Stepwise redesign of a small helical binder against a transposase domain

The target is the C-terminal region of a transposase from the Bacillus cereus group. Transposases are enzymes that move segments of DNA from one place to another.

Target sequence: MPVYDITYLFYRKGKKAYLSCVKDSTTREILAYHVSSSLQMDIVYQTLDNLKERLGEVIHPEALLHSDQGIHYTHPEFQKRVREMGIRQSMSRRGNCLDNAPMESFFGHMKDELDYKDCQTFESLELNIKDYMEEYNYNRYQWTLKKMAPIEYRNHLLSA

The binder is a minibinder, a single small helical protein of 89 residues. The steps began from this design.

Starting binder sequence: MSPEEIAERILERISELSMEELMELLRELLEESGGDQDLMVSALKEVLKRLNEEDQAFLMGAMLGAVPERVFAKAHFFLMRLRKRQAAQ

Predicted complex (target, then binder):
């Protein structure tokens, strides 16, 4: 089940960027992301475009995108775009932080593991995040996934 | 114990230890540090900077079996970045 969230990244002594992510809650794979200097709606629209490319033409009829009740996800145009992708949308109940814990854990791990604060430019930050996302999906072993990386674990589940 | 002291204990012995002996040393050092993962990460980063590629791989293999996930992950991404900087020179 895909989970959606946005986090802040502070780099170069107070410069601010935003990371928008969709993560598979079962395999922990990052399915789509986008980095922006702006928290305008385009950050989530670009992430949805990237998700559409990743998912391809055939989407499971019961596919579900989960988020909190943030302003981006309650926006009518966002909801329209998710619906047009053939994906159902769900949102956490107000004050229920347990529903979003998987994404919060990912952002915590990423911020702890990626040395991004020393990036001097937005372009360098983008490149470092791209490298992190690729390495994460393919090689970030997770003890709770039988010491497999997310894509390795997905392949393990598909062959079982 | 300082990160430098931990690093030197590893560097002094890594070339003569088997994988199992290195795993035991890592467990010992983590226990002696009171389970201080940040201290252990600082030390392991210093060791990785001073090892050749073969010994880096050997150390990463021992970590996989001997240190907590967080320690392994931080060392792994550090090594990835270190090797990318070296390849760019």
């Amino acid at each position: 089940m895909p989970v959606y969230d946005i986090t802040y990244l502070f780099y170069r002594k107070g410069k601010k960027a935003y990371l928008s992510c969709v993560k598979d809650s079962t395999t922990r794979e990052i399915l789509a992301y986008h980095v922006s200097s702006s928290l305008q709606m385009d950050i989530v629209y670009q992430t949805l475009d990237n998700l559409k490319e990743r998912l391809g033409e055939v989407i499971h009829p019961e596919a579900l995108l989960h988020s909190d009740q943030g302003i981006h996800y309650t926006h009518p145009e966002f909801q329209k775009r998710v619906r047009e992708m053939g994906i159902r949308q769900s949102m956490s109940r107000r004050g229920n932080c347990l529903d979003n814990a998987p994404m919060e854990s990912f952002f915590g791990h990423m911020k702890d593991e990626l040395d991004y604060k020393d990036c001097q430019t937005f372009e360098s930050l983008e490149l470092n995040i791209k490298d992190y996302m690729e390495e994460y999906n393919y090689n970030r072993y997770q003890w709770t996934l039988k010491k497999m990386a997310p894509i390795e674990y997905r392949n393990h589940l598909l062959s079982a | 114990m300082s990160p430098e002291e931990i690093a030197e204990r590893i560097l002094e012995r890594i070339s003569e230890l088997s994988m199992e002996e290195l795993m035991e040393l890592l467990r010992e050092l983590l226990e002696e540090s009171g389970g201080d993962q940040d201290l252990m990460v600082s030390a392991l980063k210093e060791v990785l900077k001073r090892l050749n590629e073969e010994d880096q791989a050997f150390l990463m293999g021992a970590m996989l079996g001997a240190v907590p996930e967080r320690v392994f992950a931080k060392a792994h991404f550090f090594l990835m970045r270190l090797r990318k900087r070296q390849a760019a020179q």

The site on the target combines two surfaces. One is helical and largely acidic, with D112, E113, D131 and E135 beside H109, Y132, Y136 and N139. The other is a loop running from R140 through Y141, Q142 and W143 to K147, which offers aromatic surface and positive charge. A second loop adds L114 and D115. The starting binder met this site mainly through its helix 5, with L64 on helix 4 reaching W143 and K147.

Structures and outcomes alike were computed: each result below is a predicted change in binding, and nothing was measured. At every step, replacements were made in the parent, meaning the best design so far, and the result was compared with that parent.

1. With L64T adopted, the target was predicted to be held more weakly, so the parent stayed as it was. In the parent, the binder's L64 lay against the target's W143, and the binder's backbone there hydrogen-bonded to K147. T64 kept both contacts. Nearby, the binder's E69 gained a hydrogen bond to the backbone of W143 but lost its packing on Q142, and H76 came to rest on N139. A likely reason for the loss is that threonine, smaller and more polar than leucine, offers the tryptophan less nonpolar surface.

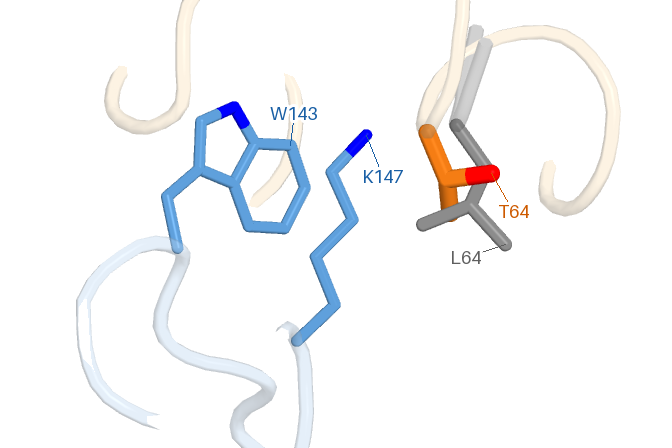
L64T on the binder, with the old side chain in gray, the new one in orange and the target's W143 and K147 in blue. Here and below, any dashes link polar atoms that lie close in one sampled model; the text follows the consensus of the predictions, so the two can differ.

2. With R70K, A73N and R81Q made together, the complex was predicted to form less readily than the parent's, and none of the three was kept. In the parent, the binder's R70 formed a salt bridge with the target's D112, A73 sat against E113, and R81 packed on D115 and hydrogen-bonded to the backbone of E113. The model gave no reliable placement for the new side chains, so their contacts cannot be compared. Nor can the loss be assigned to any one replacement.

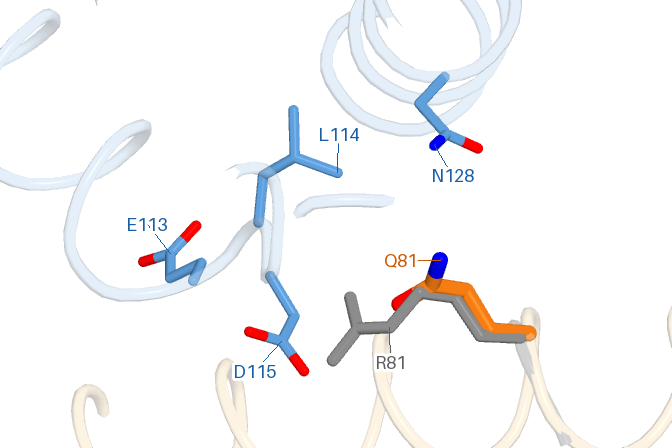
R81Q on the binder, laid onto the earlier design's pose, near the target's E113, L114, D115 and N128.

3. Under E69G, predicted affinity for the target went down sharply, and the parent was retained. The binder's E69 had packed on the target's R140, Q142 and W143 and formed a salt bridge with R140. Glycine has no side chain with which to do either. That absence probably matters, although the variant's own pose was too uncertain to show what replaced those contacts.

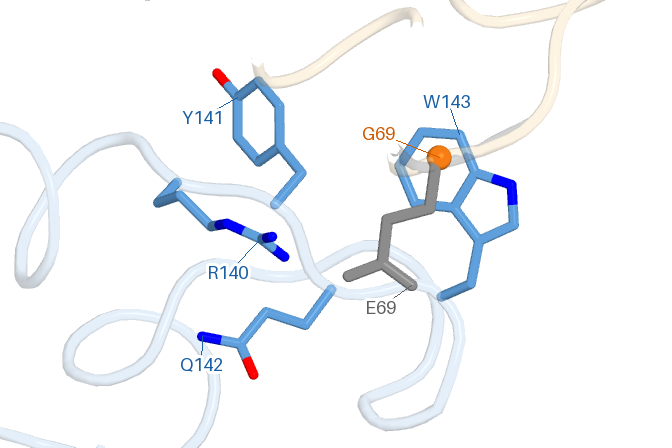
E69G on the binder, laid onto the earlier design's pose, near the target's R140, Y141, Q142 and W143.

4. The F77H variant showed much reduced predicted binding, so F77 remained in the parent. This phenylalanine, near the middle of the binder's helix 5, packed on the target's E113, Y132, E135 and R140. Histidine is also aromatic, but it is smaller and more polar, so it probably fills this largely nonpolar contact less well. The computed pose was not dependable enough to show where H77 would go.

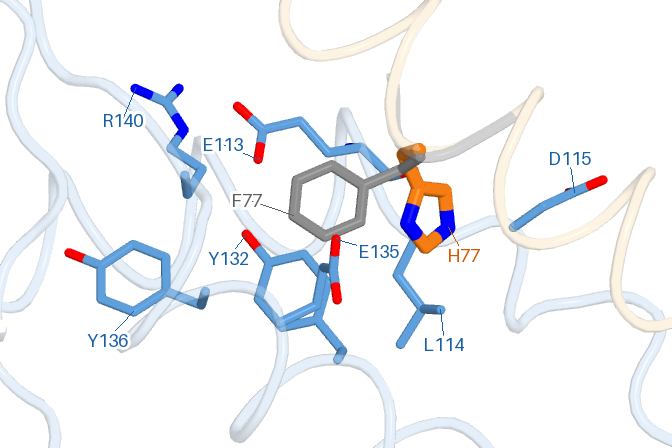
F77H on the binder, laid onto the earlier design's pose, near the target's E113, L114, D115, Y132, E135, Y136 and R140.

5. When L64Y, R70A and K84Y were introduced together into the parent, predicted binding was greatly weakened, and all three were dropped. The binder's R70 and K84 had formed salt bridges with the target's D112 and D131. Alanine and tyrosine carry no positive charge to replace them, which may explain part of the loss. With three replacements at once and no trustworthy pose, the effect of Y64 beside W143 cannot be separated out.

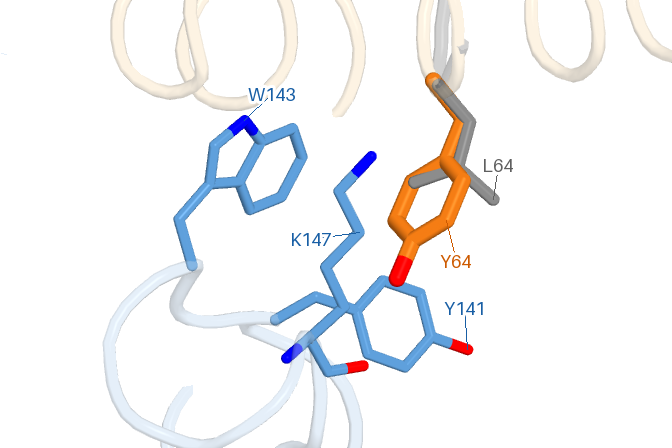
L64Y on the binder, laid onto the earlier design's pose, near the target's Y141, W143 and K147.

6. With E69D adopted, the target was predicted to be held far more weakly, and the parent was unchanged. Aspartate keeps the negative charge that the binder's E69 had directed at the target's R140, but its side chain is shorter. The likely inference is that charge alone is not enough here and that reach matters too. Confidence in the modelled pose was low, so the new contacts remain unknown.

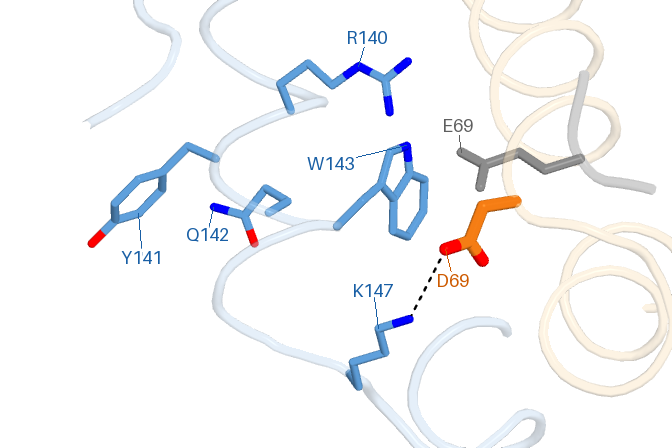
E69D on the binder, near the target's R140, Y141, Q142, W143 and K147.

7. With L64R, E69P and R81K made together, the complex was predicted to form far less readily, and none was carried forward. Two of these positions faced the target's loop: the binder's L64 packed on W143, and E69 engaged R140, Q142 and W143. The third, R81, worked beside E113 and D115. Proline commonly disrupts helices, so P69 may have disturbed helix 5 itself. No firm pose emerged, and the three effects cannot be told apart.

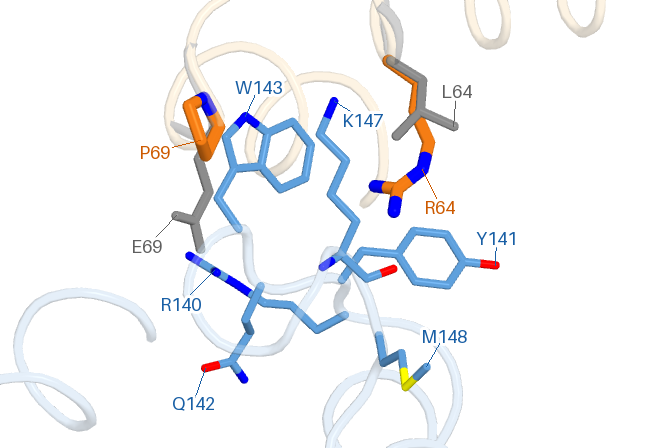
L64R and E69P on the binder, laid onto the earlier design's pose, near the target's R140, Y141, Q142, W143, K147 and M148.

8. Under L64F, predicted affinity for the target went up by a large margin, and F64 became part of the parent. The leucine had packed on the target's W143 alone. The phenylalanine packed on Y141, W143 and K147, while the hydrogen bond from the binder's backbone to K147 was kept. The binder's E69 also gained a hydrogen bond to the backbone of W143. A larger, aromatic side chain plausibly suits this patch of aromatic rings.

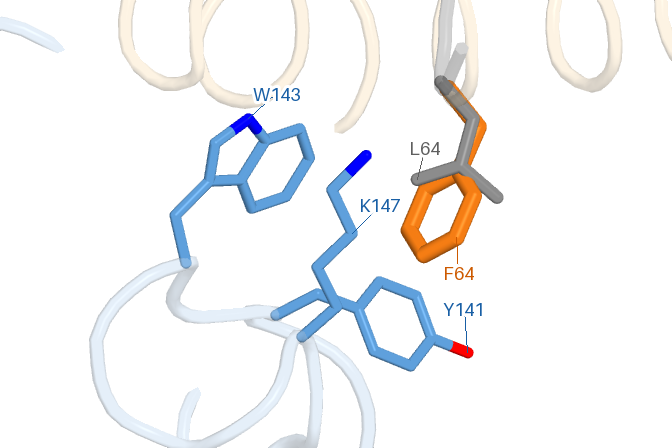
L64F on the binder, near the target's Y141, W143 and K147.

9. The M80F variant showed improved predicted binding, and F80 joined F64 in the parent. The binder's M80, on helix 5, had packed on the target's E135. F80 kept that contact and added D131, the next acidic residue along the same face of the target. The extra contact surface of the bulkier ring is a reasonable explanation for the gain.

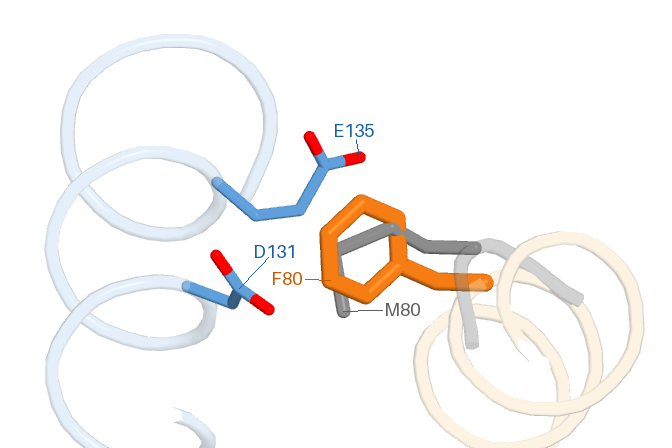
M80F on the binder, near the target's D131 and E135.

10. When A73N was introduced into the parent, predicted binding was weakened, so A73 stayed. The binder's alanine had rested against the target's E113. N73 turned to other partners, packing on R140 and hydrogen-bonding to the backbone of Y141. On paper that is a richer set of contacts, so the contacts do not explain the loss.

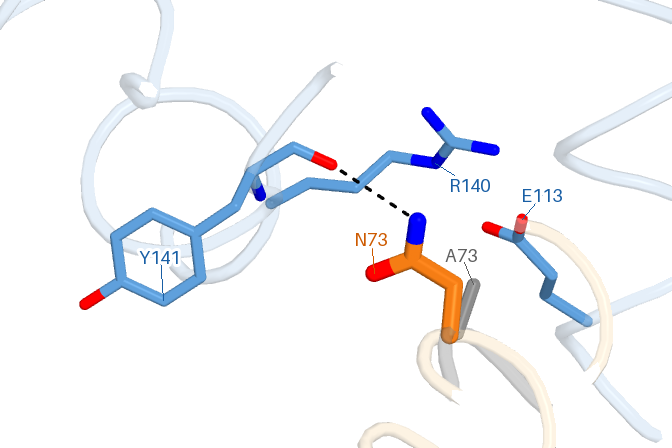
A73N on the binder, near the target's E113, R140 and Y141.

11. With R81L adopted, the target was predicted to be held more weakly, and R81 was kept. The arginine had packed on the target's D115 and hydrogen-bonded to its backbone, whereas L81 made only slight contact with E113 and D115. Elsewhere, the binder's K74 gained a salt bridge with E113 and H76 gained contacts with N139. Against that, E69 lost its salt bridge with R140, R70 lost its own with D112, and A73 left E113. Leucine can neither hydrogen-bond nor pair with acidic groups through its side chain, which probably contributed.

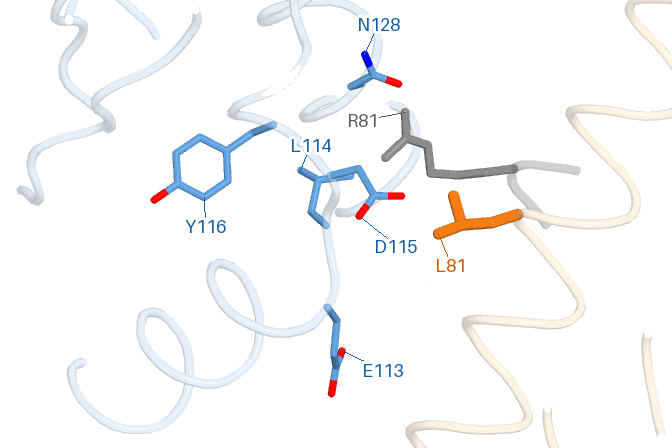
R81L on the binder, near the target's E113, L114, D115, Y116 and N128.

12. With E69N in place, the complex was predicted to form far less readily, and E69 remained. N69 held no steady contact with the target, where the glutamate had engaged R140, Q142 and W143. The whole pose shifted: F64 lost its backbone hydrogen bond to K147, and the binder's F72 lost its packing on Y141 and W143. New contacts from R70 to D112 and from K74 to E113 and D115 did not make up for this. Asparagine is shorter than glutamate and uncharged, and either difference could be responsible.

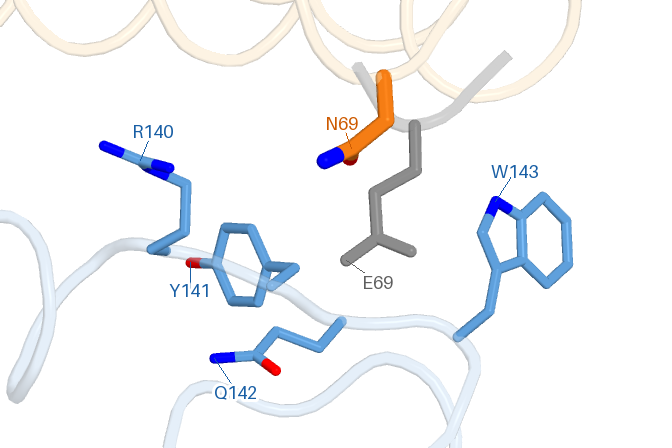
E69N on the binder, near the target's R140, Y141, Q142 and W143.

13. Under R70Y, A73N and R81Q together, predicted affinity for the target went up, and all three entered the parent beside F64 and F80. Y70 gave up the salt bridge with the target's D112 for a faint touch on H109. N73 packed on R140 and hydrogen-bonded to the backbone of Y141, and Q81 packed on L114. The binder's K74 gained a hydrogen bond to H109 and a salt bridge with E113, and H76 packed on N139. E69 lost its salt bridge with R140, and K74 its hydrogen bond to the backbone of D112. Since A73N alone had been predicted to weaken binding, the gain seems to depend on its companions, but their shares cannot be separated here.

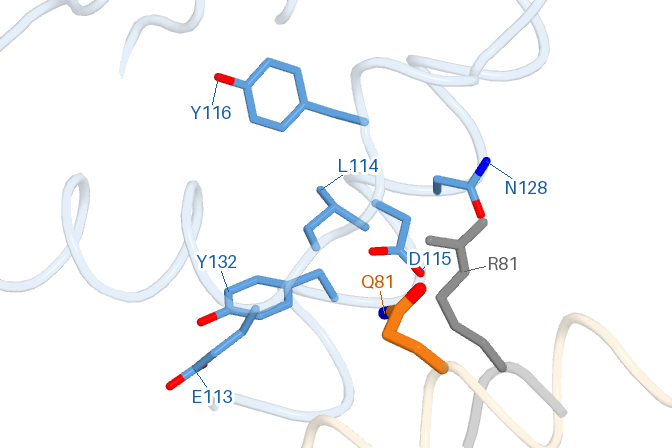
R81Q on the binder, near the target's E113, L114, D115, Y116, N128 and Y132.

14. The H76N variant showed much reduced predicted binding, and H76 was retained. The histidine had hydrogen-bonded to the target's E135 and packed on N139. N76 still hydrogen-bonded to E135 and added a hydrogen bond to the backbone of N139, yet the pose shifted. F64 lost its backbone hydrogen bond to K147, and E69 lost its contacts with Q142 and the backbone of W143. Asparagine lacks histidine's aromatic ring, and that missing bulk may be why the arrangement was not held.

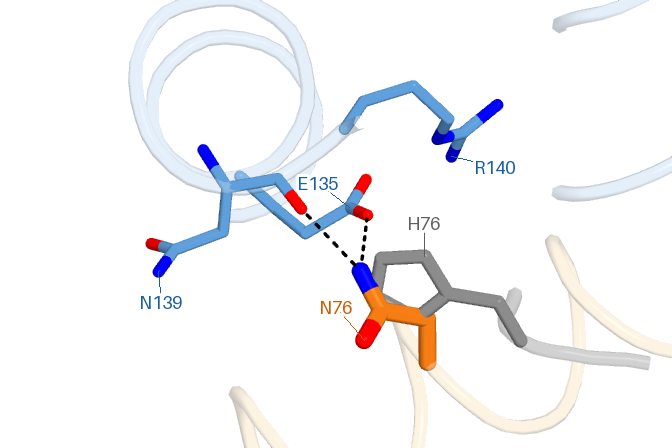
H76N on the binder, near the target's E135, N139 and R140.

15. When Y70V was introduced into the parent, predicted binding was greatly weakened, so Y70 stayed. The tyrosine had only grazed the target's H109, and V70 made no lasting contact at all. The binder's neighboring K74 also lost its hydrogen bond to H109 and its salt bridge with E113. The larger, aromatic tyrosine may help keep K74 in place, though such a thin direct contact does not fully account for so large a loss.

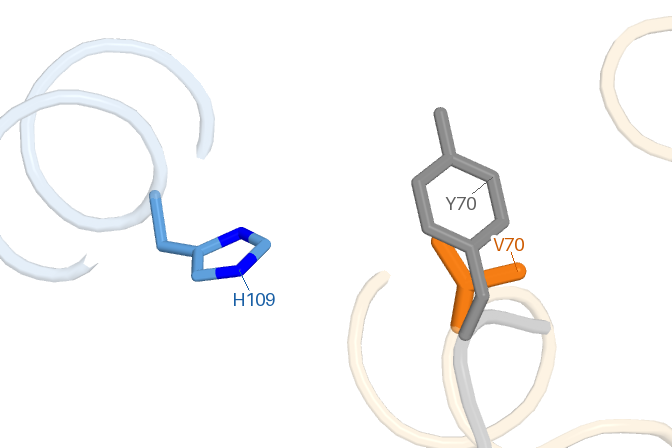
Y70V on the binder, near the target's H109.

16. With E69M adopted, the target was predicted to be held far more weakly, and the parent kept E69. By now the glutamate packed on the target's Q142 and W143 and hydrogen-bonded to the backbone of W143. M69 packed on Y141, W143 and K147 instead, while the binder's F64 and F72 both lost their packing on W143. Methionine is of similar length but has no charge and cannot replace the hydrogen bond, so it probably competed for the tryptophan without offering anything polar in return.

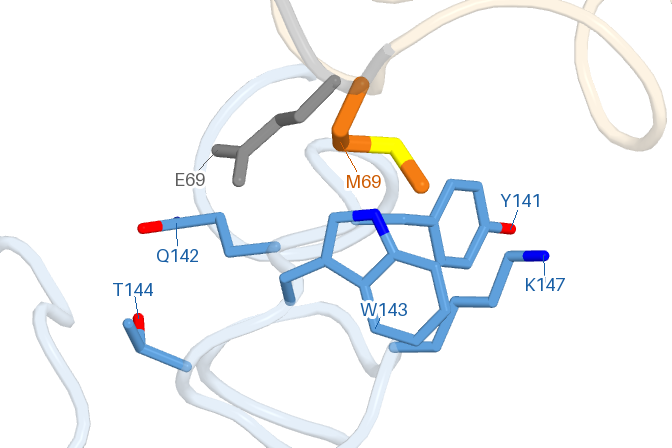
E69M on the binder, near the target's Y141, Q142, W143, T144 and K147.

17. With E69Q in place, the complex was predicted to form far less readily, and the replacement was not kept. Q69 reproduced the glutamate's own contacts, packing on the target's Q142 and W143 and hydrogen-bonding to the backbone of W143. Elsewhere, the binder's H76 lost its hydrogen bond to E135 while coming to rest on Y141, and F77 lost its packing on Y136 and R140. Because glutamine is close to glutamate in size, the missing negative charge is the likeliest cause, in a region that holds the target's R140 and K147.

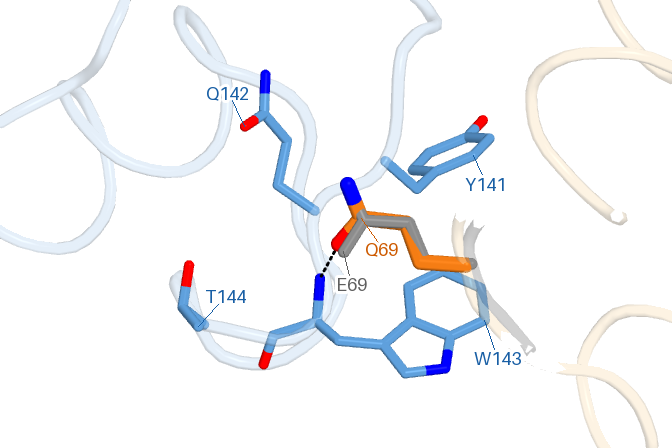
E69Q on the binder, near the target's Y141, Q142, W143 and T144.

The overall best was the design from step 13, which carries L64F, R70Y, A73N, M80F and R81Q. Its predicted binding was far better than that of the starting design.

Final binder sequence: MSPEEIAERILERISELSMEELMELLRELLEESGGDQDLMVSALKEVLKRLNEEDQAFLMGAMFGAVPEYVFNKAHFFLFQLRKRQAAQ

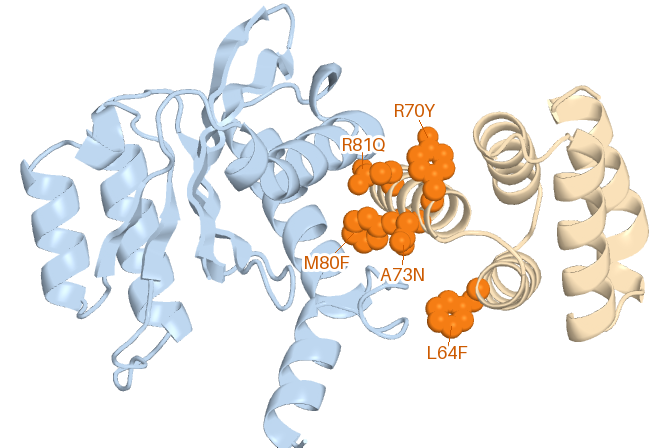
The whole final complex, with the target in pale blue, the binder in pale orange and the side chains that differ from the start shown as orange spheres.

What this target wants from a binder, as far as the predictions go, is an aromatic and acidic grip on its loop, together with aromatic and basic side chains along its acidic helices.

At the loop, the predictions favor phenylalanine at binder position 64, against Y141, W143 and K147. Threonine did worse there, while tyrosine and arginine were tried only alongside other replacements. F72 packs on the same aromatic pair but was never varied. Position 69 has the clearest demand, for glutamate: glycine, aspartate, asparagine, methionine and glutamine each cost a great deal when tried alone. Both its length and its charge appear to matter.

Along the helices, the predictions favor keeping F77 and H76, since the one substitute tried at each was much worse, and placing phenylalanine at 80, near D131 and E135. Basic residues suit the acidic stretches: K74 meets D112 and E113, K84 meets D131, and R85 meets D115. Of these, only K84 was ever replaced, and never alone.

Positions 70, 73 and 81 call for more caution. Tyrosine, asparagine and glutamine worked there as a set, and valine at 70 undid much of the benefit. Yet asparagine at 73 alone was unfavorable in an earlier parent, as was leucine at 81. The predictions therefore advise against judging these three positions one at a time, and against trading away E69 for a side chain that merely looks similar.